Scientist: How does a binder grip a surface that mixes charged side chains, small hydrophobic patches and exposed loop backbone? That is the problem at this site on human RPUSD3.

The target sequence: LGVRPVPEDAGFGTEARHQRQPRGSCQRSGPLGDQPFAGLLPKNLSREELVDALRAAVVDRKGPLVTLNKPQGLPVTGKPGELTLFSVLPELSQSLGLREQELQVVRASGKESSGLVLLSSCPQTASRLQKYFTHARRAQRPTATYCAVTDGIPAASEGKIQAALKLEHIDGVNLTVPVKAPSRKDILEGVKKTLSHFRVVATGSGCALVQLQPLTVFSSQLQVHMVLQLCPVLGDHMYSARVGTVLGQRFLLPAENNKPQRQVLDEALLRRLHLTPSQAAQLPLHLHLHRLLLPGTRARDTPVELLAPLPPYFSRTLQCLGLRLQ

The starting nanobody: EVQLVESGGGLVKPGGSLRLSCAASGFTFSNYAAAWFRQAPGKEREFVSAISWSGSTYYADSVKGRFTISRDNAKNSLYLQMNSLRAEDTAVYYCAATPGYEDFYGSHEYDYWGQGTLVTVSS

The predicted pose of the binder on its target:
């Protein structure tokens, strides 16, 4: 394994720059009523309510840049008429006093994850940043750092995860499937090589707090990368069933034979989280885009760091499991 | 060799219609999401419309109701029907494709690009 750790300038320095630690505690039985996880979007959200929620989710404004902390479960794009981030950008722009300036999505966490979304009211700024992110990925220089809680502890404390991935359409669902030893024909048929770096920040209760830095773009790559490490992300109801356990040992199940299922947690973990099995089936995905590095305004300026606070449900989980970013 | 080749551009009067085509070769088109982007002179490339490999469609607000994206996987082709054309639709239109995406709004999501076809809307 003599591979060097991800360079420090690659973004793993967020430990020391953790935003205010949540003060919530893992007390008593979960949230009262039917929604045990604080900070989630309501299920019957109107268009006006979404715009209000996104306005409240603004964590930074610098020049033409607007930074949001996106709630888990909000799609960035979708079908016409579907309520998405993209669909309400005109109203959000107006709400922020940018009336004749259209907001463009520069970078966003995916539907199932939470965290940073970077918007720009200036097309030239958006284009420059998109080029910067593309260049950084090609140079294997991470700019994005996700935080995840995993069910299981990776064998290595840090390293790289490489996988060839393909999208499969099964029963109306787009599923990301690993492909072993892809051929040239596989590549032409849509298989893409993916790469992420990871570092285990803390462990406790059979779980890990992991920082993940994707170096490629592919649907659900971080979730599948963690499944391949036999350490599914907590709240992963799409891919976690691909990890089976027999006699205390974990192994990978064939992806084609394992449709999405609600994640099943062992009893010890349920007790630590103070959740019933029914509540655990409603766990939000614990994958959060926590940090983005942007270029400085001038060539000599230090990179600008954008941070999104951990969602309340994420912070509660950390408290229950004794995990800390520091 | 992977290729995307656009065609169907030309000169059209305001209010007119035009249909763009994109022929894909060298890869299994049906496994890809595809999109149209455009670039007006002196401006940055912008998203127009996208269609997923399962057929879901997406449109920029500026073209909703006027443009229709479609695909024919048997012919390895992507189409853009443009109706009620306006002067501001004048641009070079590009076809793009990707095998995998989180969201297909951003140009950085797309691996393959065509050379473009010019659409000019003027009196």
């Amino acid at each position: 394994l003599g591979v060097r750790p991800v360079p420090e300038d690659a973004g793993f320095g967020t430990e020391a720059r953790h935003q205010r630690q949540p003060r919530g505690s893992c007390q008593r039985s979960g949230p009262l009523g039917d929604q045990p996880f604080a900070g989630l979007l309501p299920k019957n959200l109107s268009r006006e309510e979404l715009v209000d929620a996104l306005r409240a989710a603004v964590v930074d404004r610098k020049g033409p840049l607007v930074t949001l902390n996106k709630p888990q479960g909000l799609p960035v794009t979708g079908k016409p008429g579907e309520l998405t981030l993209f669909s309400v950008l005109p109203e959000l722009s107006q709400s922020l006093g940018l009336r004749e300036q259209e907001l463009q999505v520069v970078r966003a966490s995916g539907k199932e994850s939470s965290g940073l979304v970077l918007l720009s009211s200036c097309p030239q700024t958006a284009s420059r940043l998109q080029k910067y992110f593309t260049h950084a990925r090609r140079a294997q220089r991470p700019t994005a750092t996700y935080c995840a809680v995993t069910d299981g502890i990776p064998a290595a404390s840090e390293g790289k995860i490489q996988a060839a991935l393909k999208l499969e359409h099964i029963d109306g669902v787009n599923l990301t499937v690993p492909v072993k030893a892809p051929s040239r024909k596989d590549i032409l048929e849509g298989v893409k090589k993916t790469l992420s770096h990871f570092r285990v920040v803390a462990t406790g209760s059979g779980c890990a707090l992991v920082q993940l830095q994707p170096l490629t773009v592919f649907s659900s790559q971080l979730q599948v990368h963690m499944v391949l490490q036999l350490c599914p992300v907590l709240g992963d109801h799409m891919y976690s069933a691909r990890v089976g356990t027999v006699l205390g040992q974990r192994f990978l199940l064939p992806a084609e034979n394992n449709k999405p299922q609600r994640q099943v947690l062992d009893e010890a973990l349920l007790r630590r989280l103070h959740l019933t099995p029914s509540q655990a089936a409603q766990l939000p995905l614990h994958l959060h885009l926590h940090r983005l590095l942007l270029p400085g305004t001038r060539a000599r300026d230090t990179p600008v760091e954008l941070l999104a606070p951990l969602p309340p449900y994420f912070s509660r989980t950390l408290q229950c499991l004794g995990l800390r970013l520091q | 060799e992977v290729q995307l080749v656009e065609s169907g551009g030309g000169l059209v009067k305001p209010g007119g219609s035009l249909r763009l085509s994109c022929a894909a070769s060298g890869f299994t088109f049906s496994n890809y999401a595809a999109a149209w982007f455009r670039q007006a002179p002196g401006k940055e490339r912008e998203f127009v419309s996208a269609i997923s490999w399962s057929g879901s469609t997406y449109y920029a607000d500026s073209v909703k109701g006027r443009f229709t994206i479609s695909r024919d996987n048997a012919k390895n082709s992507l189409y853009l029907q443009m109706n009620s054309l306006r002067a501001e639709d004048t641009a070079v239109y590009y076809c793009a494709a990707t095998p995998g995406y989180e969201d297909f709004y951003g140009s950085h999501e797309y691996d393959y690009w065509g050379q473009g076809t010019l659409v000019t809307v003027s009196s």

Colleague: It has to replace the water it displaces with suitable partners. The structures and binding effects here are computed estimates, still to be confirmed by experiment. Numbering runs sequentially along each chain, without an antibody scheme. Each trial alters the template, the best binder so far.

Scientist: What comes of tyrosine 58 to histidine, aspartate 61 to lysine and glycine 106 to aspartate?

Colleague: Predicted affinity is about the same, so the template stays. His58 adds a hydrogen bond to the backbone of target Gly78, while Lys61 and Asp106 reach target Glu102 and Gln130, respectively. Extra contacts need not bring a net gain.

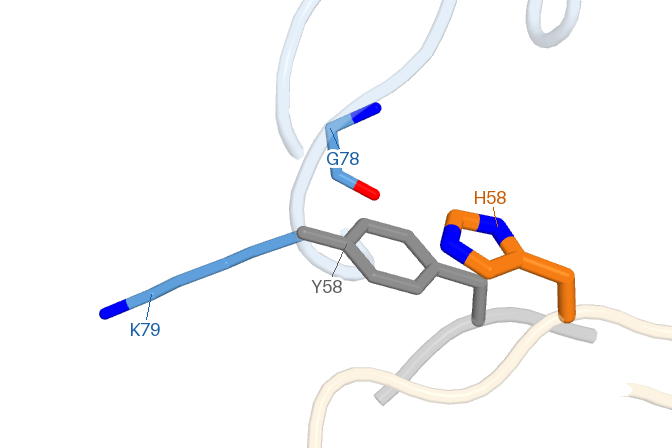
Tyrosine 58 to histidine near target Gly78 and Lys79, with the old side chain gray, the new orange and target residues blue. In every panel, a dashed line is a polar contact in that particular model; some don't hold up in repeat predictions, and the text doesn't count them.

Scientist: And lysine 64 to glutamate with glycine 106 to serine?

Colleague: Predicted affinity decreases, and both are dropped. Neither position had a lasting target contact, and the new complex is too uncertain to explain the loss.

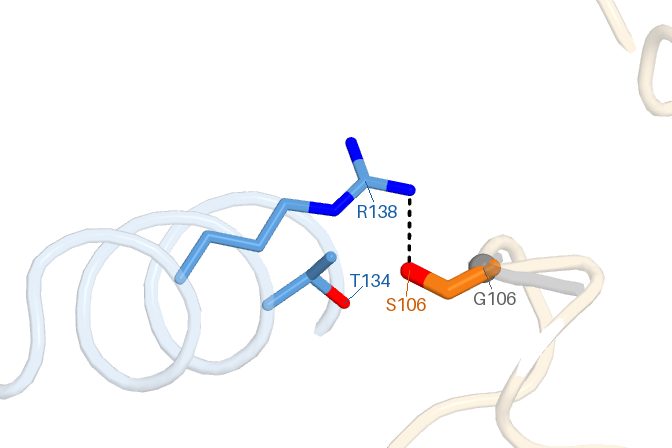
Glycine 106 to serine near target Thr134 and Arg138, with the old binder overlaid on the new pose.

Scientist: What about glycine 106 to serine with histidine 108 to tryptophan, both in CDR3?

Colleague: Predicted affinity increases, making this the template. His108 only grazed the target, whereas Trp108 lies against target Arg107, Gln130 and Val217 and hydrogen-bonds through its backbone to Arg137. The larger ring may bury more surface, though Ser106, skimming target Val106, could contribute.

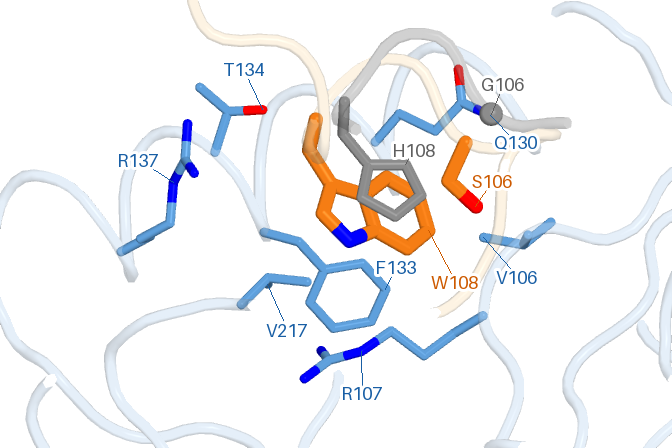
Histidine 108 to tryptophan and glycine 106 to serine, with target Arg107, Gln130, Arg137 and Val217.

Scientist: Then serine 107 to proline with tryptophan 108 to histidine?

Colleague: The pair decreases predicted affinity and is discarded. Ser107 lightly touched target Gln130; now the binder cannot be placed reliably. Proline may constrain the loop, and losing the large ring may also matter.

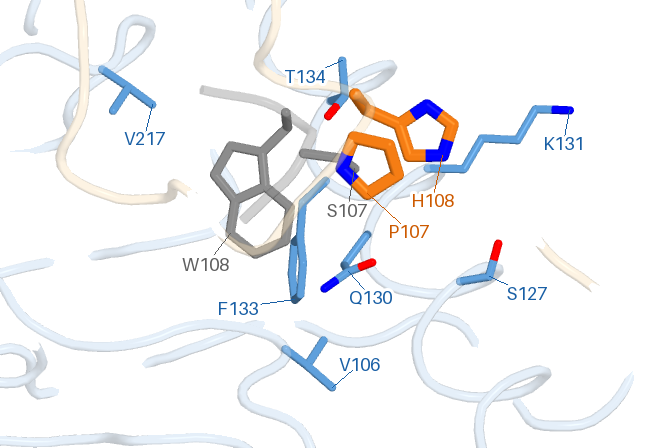
Tryptophan 108 to histidine and serine 107 to proline, with target Gln130, Thr134 and Val217.

Scientist: How about tyrosine 32 to tryptophan with tryptophan 108 to histidine?

Colleague: Predicted affinity decreases slightly, so the template holds. In CDR1, Trp32 still meets target Gly190 but lacks tyrosine's hydrogen bond to the Ile187 backbone. His108 only brushes target Thr134 and Arg137. Either change could be responsible.

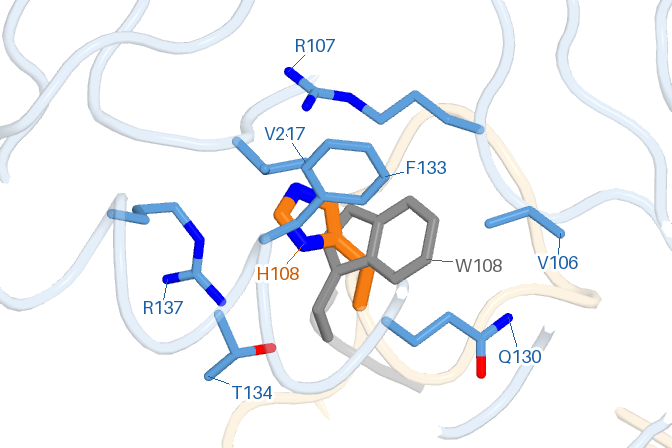
Tryptophan 108 to histidine, with target Arg107, Thr134 and Arg137.

Scientist: And serine 56 to aspartate with tryptophan 108 to histidine?

Colleague: Here predicted affinity increases, and both are kept. In CDR2, Asp56 settles against target Lys79, which serine hardly reached, perhaps helped by opposite charges. His108 now rests on target Gln130, Lys131 and Thr134, so tryptophan appears dispensable.

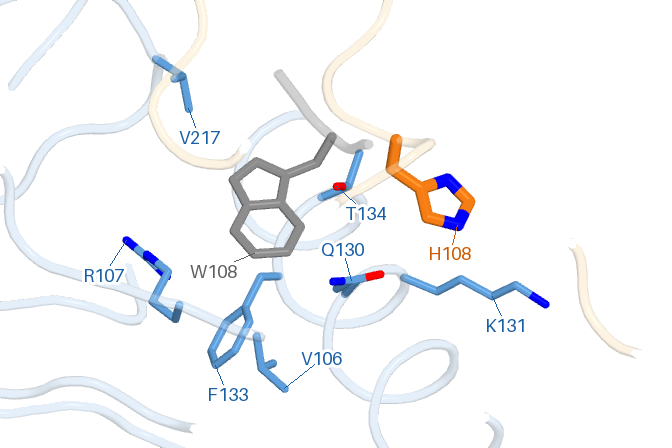
Tryptophan 108 to histidine, with target Gln130, Lys131 and Thr134.

Scientist: What follows from aspartate 56 to serine with serine 107 to glycine?

Colleague: Predicted affinity probably decreases; neither is kept. Ser56 scarcely reaches target Lys79, and binder Glu102 loses target Val217. Position 107 has no stable contact either way, though glycine might loosen the loop.

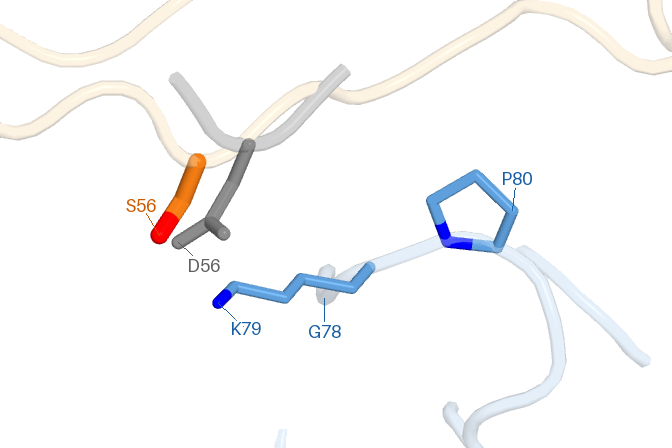
Aspartate 56 to serine, with target Gly78, Lys79 and Pro80.

Scientist: And aspartate 56 to serine with tyrosine 110 to phenylalanine?

Colleague: This pair increases predicted affinity and becomes the template. Ser56 sits against target Gly78, so aspartate is not required. Neither ring at 110 holds the target, suggesting any effect is indirect. Elsewhere in CDR3, Gly100 gains a backbone hydrogen bond with target Ser219, and Phe104 replaces Tyr105 against target Val105.

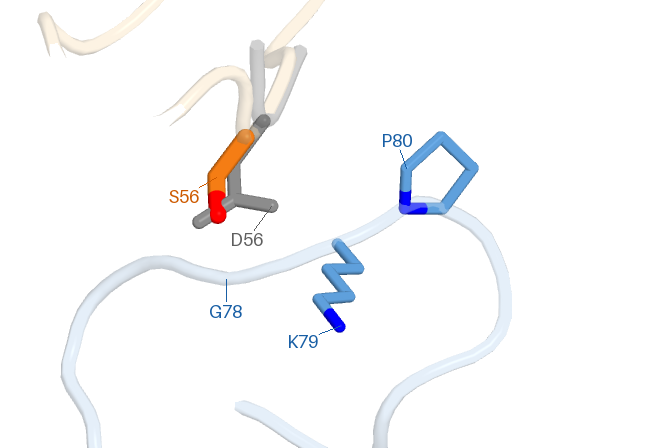
Aspartate 56 to serine beside target Gly78, Lys79 and Pro80.

Scientist: What about glutamate 109 to aspartate with phenylalanine 110 to tyrosine?

Colleague: A slight decrease in predicted affinity leaves the template unchanged. Asp109 keeps the salt bridge to target Arg137 but loses the hydrogen bond to Thr134, plausibly because it is shorter. Tyr110 makes no lasting contact, yet may share responsibility.

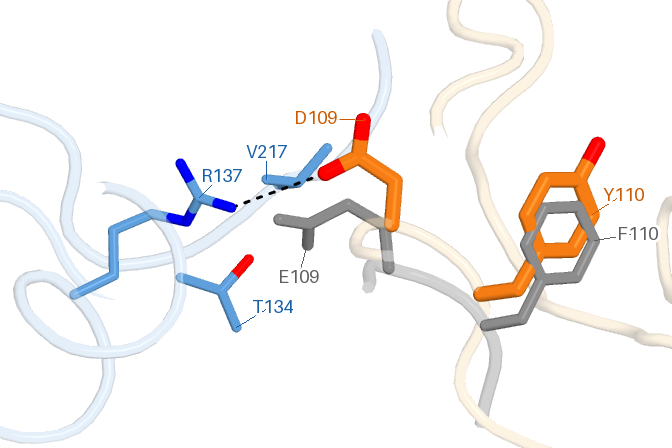
Glutamate 109 to aspartate and phenylalanine 110 to tyrosine, with target Thr134, Arg137 and Val217.

Scientist: What does aspartate 61 to lysine do alone?

Colleague: Predicted affinity increases, and Lys61 joins the template. This framework position held a negative charge near target Glu102; lysine contacts that glutamate and presumably removes the repulsion. Binder Thr57, Tyr58 and Tyr59 also gain contacts with target Gly78, Val105 and Phe86, respectively. In the first trial, the different surrounding sequence may have masked this benefit.

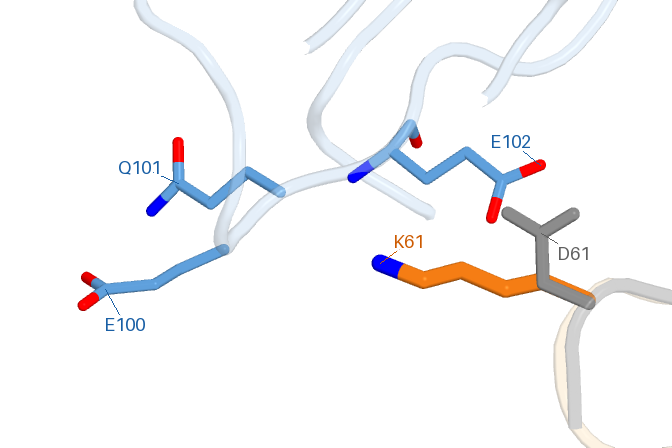
Aspartate 61 to lysine near target Glu100, Gln101 and Glu102, with the old binder overlaid on the new pose.

Scientist: And serine 56 to threonine, lysine 61 to aspartate and phenylalanine 110 to tyrosine?

Colleague: Predicted affinity decreases sharply, and all are rejected. Ser56 and Lys61 lay against target Gly78 and Glu102, but no dependable binding arrangement remains. Renewed repulsion is plausible, though this trial cannot separate the changes.

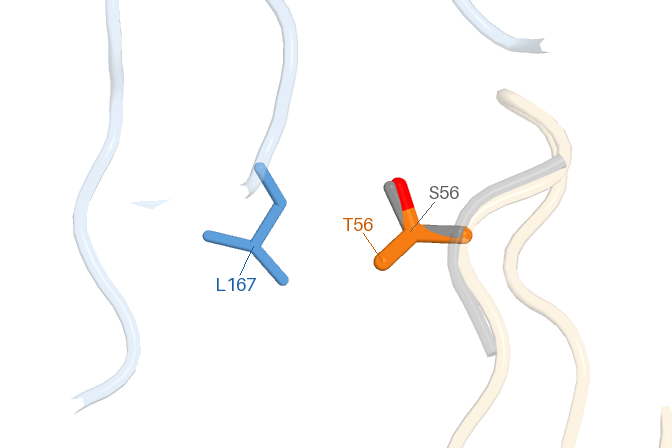
Serine 56 to threonine near target Leu167, with the old binder overlaid on the new pose.

Scientist: How about tyrosine 101 to leucine, serine 106 to aspartate and histidine 108 to phenylalanine?

Colleague: Together they increase predicted affinity and are carried forward. Where serine made glancing contacts, Asp106 forms salt bridges with target Arg107 and Arg137. Leu101 keeps target Val217 but gives up Phe218, and Phe108 only skims target Arg137 and Val217. Charge pairing is an attractive explanation, but Asp106 is not isolated, and it reached Gln130 instead in the first trial.

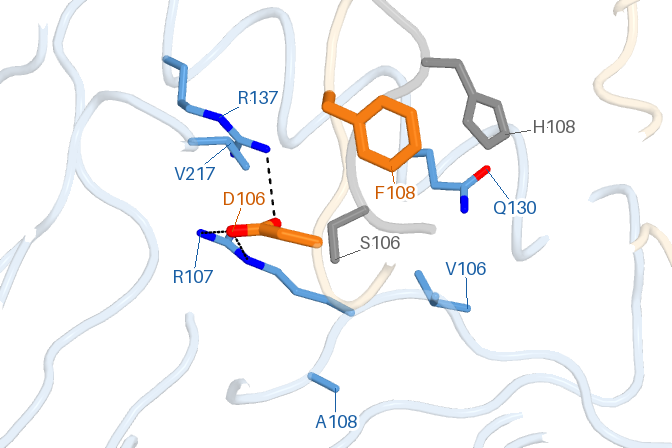
Serine 106 to aspartate and histidine 108 to phenylalanine, with target Arg107, Arg137 and Val217.

Scientist: What happens with phenylalanine 108 to histidine alone?

Colleague: Predicted affinity decreases, so Phe108 stays. Histidine makes fuller contact, against target Gln130, Lys131 and Thr134, but the binder shifts and its Glu44 loses a salt bridge to target Lys131. Phenylalanine may therefore support the overall fit.

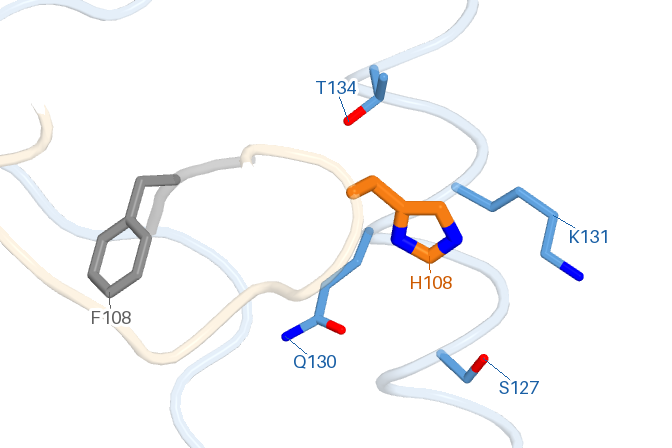
Phenylalanine 108 to histidine near target Gln130, Lys131 and Thr134, with the old binder overlaid on the new pose.

Scientist: And serine 107 to glutamate?

Colleague: Predicted affinity holds roughly steady, and serine remains. Glutamate trades serine's hydrogen bonds to target Arg137 for salt bridges with Arg107 and Arg137, while binder Leu101 and Asp106 lose target Val217. Gains and losses may cancel.

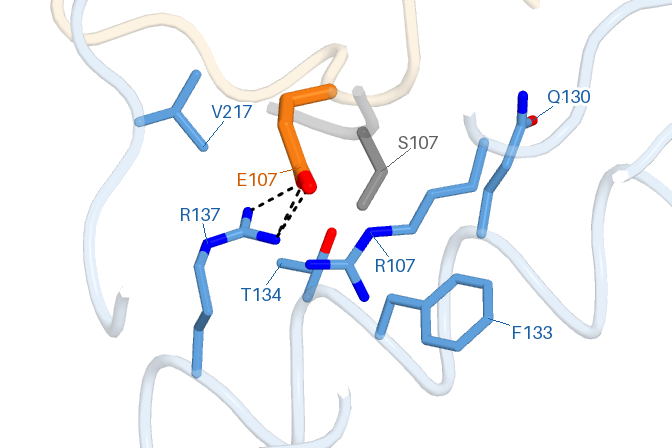
Serine 107 to glutamate, with target Arg107, Arg137 and Val217.

Scientist: What of asparagine 31 to arginine with phenylalanine 108 to histidine?

Colleague: There is a large decrease in predicted affinity, so the template stands. Asn31 in CDR1 hydrogen-bonded to the backbone of target Glu189. The binder now sits differently, with Arg31 pairing with target Glu102 and His108 against target Lys192 and Phe218. The new contacts apparently cannot replace the old arrangement.

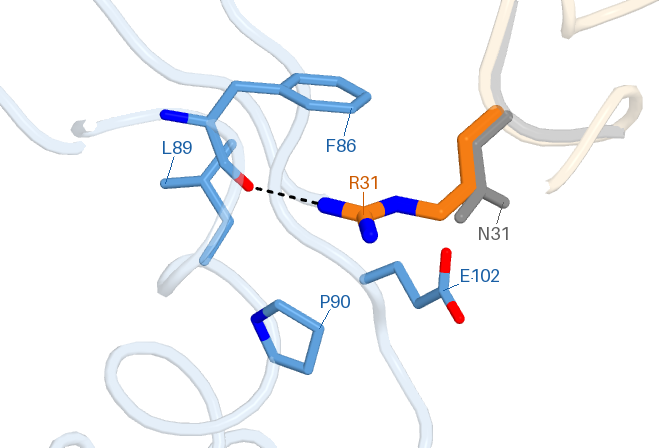
Asparagine 31 to arginine near target Phe86, Pro90 and Glu102, with the old binder overlaid on the new pose.

Scientist: And threonine 98 to glutamate, phenylalanine 108 to histidine and phenylalanine 110 to tyrosine?

Colleague: Predicted affinity is essentially unchanged, and none is kept. Glu98 turns a hydrogen bond with target Lys192 into a salt bridge, His108 meets target Ser127, Gln130 and Lys131, and Tyr110 has no stable partner. The binder shifts, and its Ser56 and Thr57 lose target Gly78, possibly offsetting the gains.

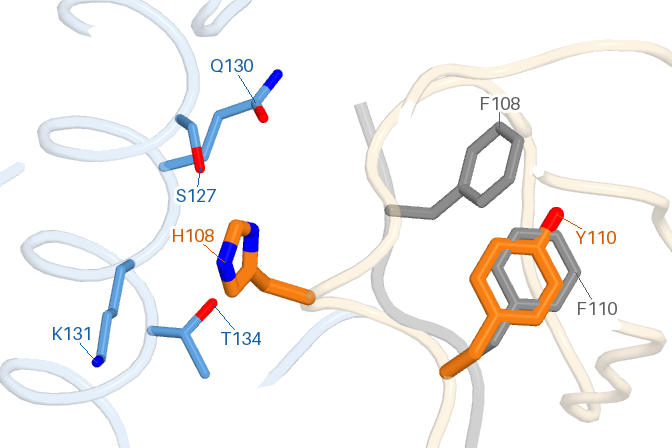
Phenylalanine 108 to histidine and phenylalanine 110 to tyrosine near target Ser127, Gln130 and Lys131, with the old binder overlaid on the new pose.

Scientist: Which design comes out best?

Colleague: The template carrying Lys61, Leu101, Asp106, Phe108 and Phe110. Its predicted affinity is far above the starting design's, and its interface is modelled with confidence.

Its sequence: EVQLVESGGGLVKPGGSLRLSCAASGFTFSNYAAAWFRQAPGKEREFVSAISWSGSTYYAKSVKGRFTISRDNAKNSLYLQMNSLRAEDTAVYYCAATPGLEDFYDSFEFDYWGQGTLVTVSS

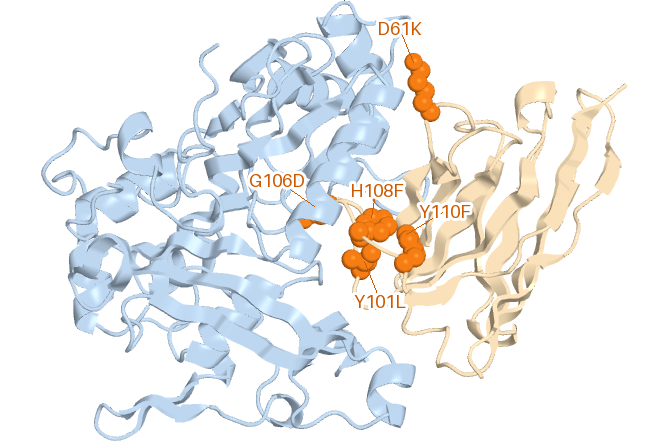
The whole final complex, with the target pale blue, the binder pale orange and side chains that differ from the start as orange spheres.

Scientist: So what does this target want from a binder?

Colleague: The predictions favor matching charge locally: lysine at binder position 61 beside target Glu102, aspartate at 106 facing target Arg107 and Arg137, and glutamate at 109 near target Arg138. They also favor phenylalanine at 108 in the final setting, despite its light contact. Lys61 and Phe108 have support from single changes, whereas Leu101, Asp106 and Phe110 have it only in combinations.

Much of the modelled interface rests on retained residues. Binder Thr28, Asn31 and Tyr32 hydrogen-bond to the target backbone from Ile187 to Glu189, and Thr57 does so at target Gly78. The binder's aromatic Trp53, Tyr58 and Tyr105 cover target Leu167, Phe86 and Val76, respectively.

The predictions argue against aspartate at 61 and, less cleanly, arginine at 31 or proline at 107. They also give no reason to add a contact at the cost of the surrounding fit.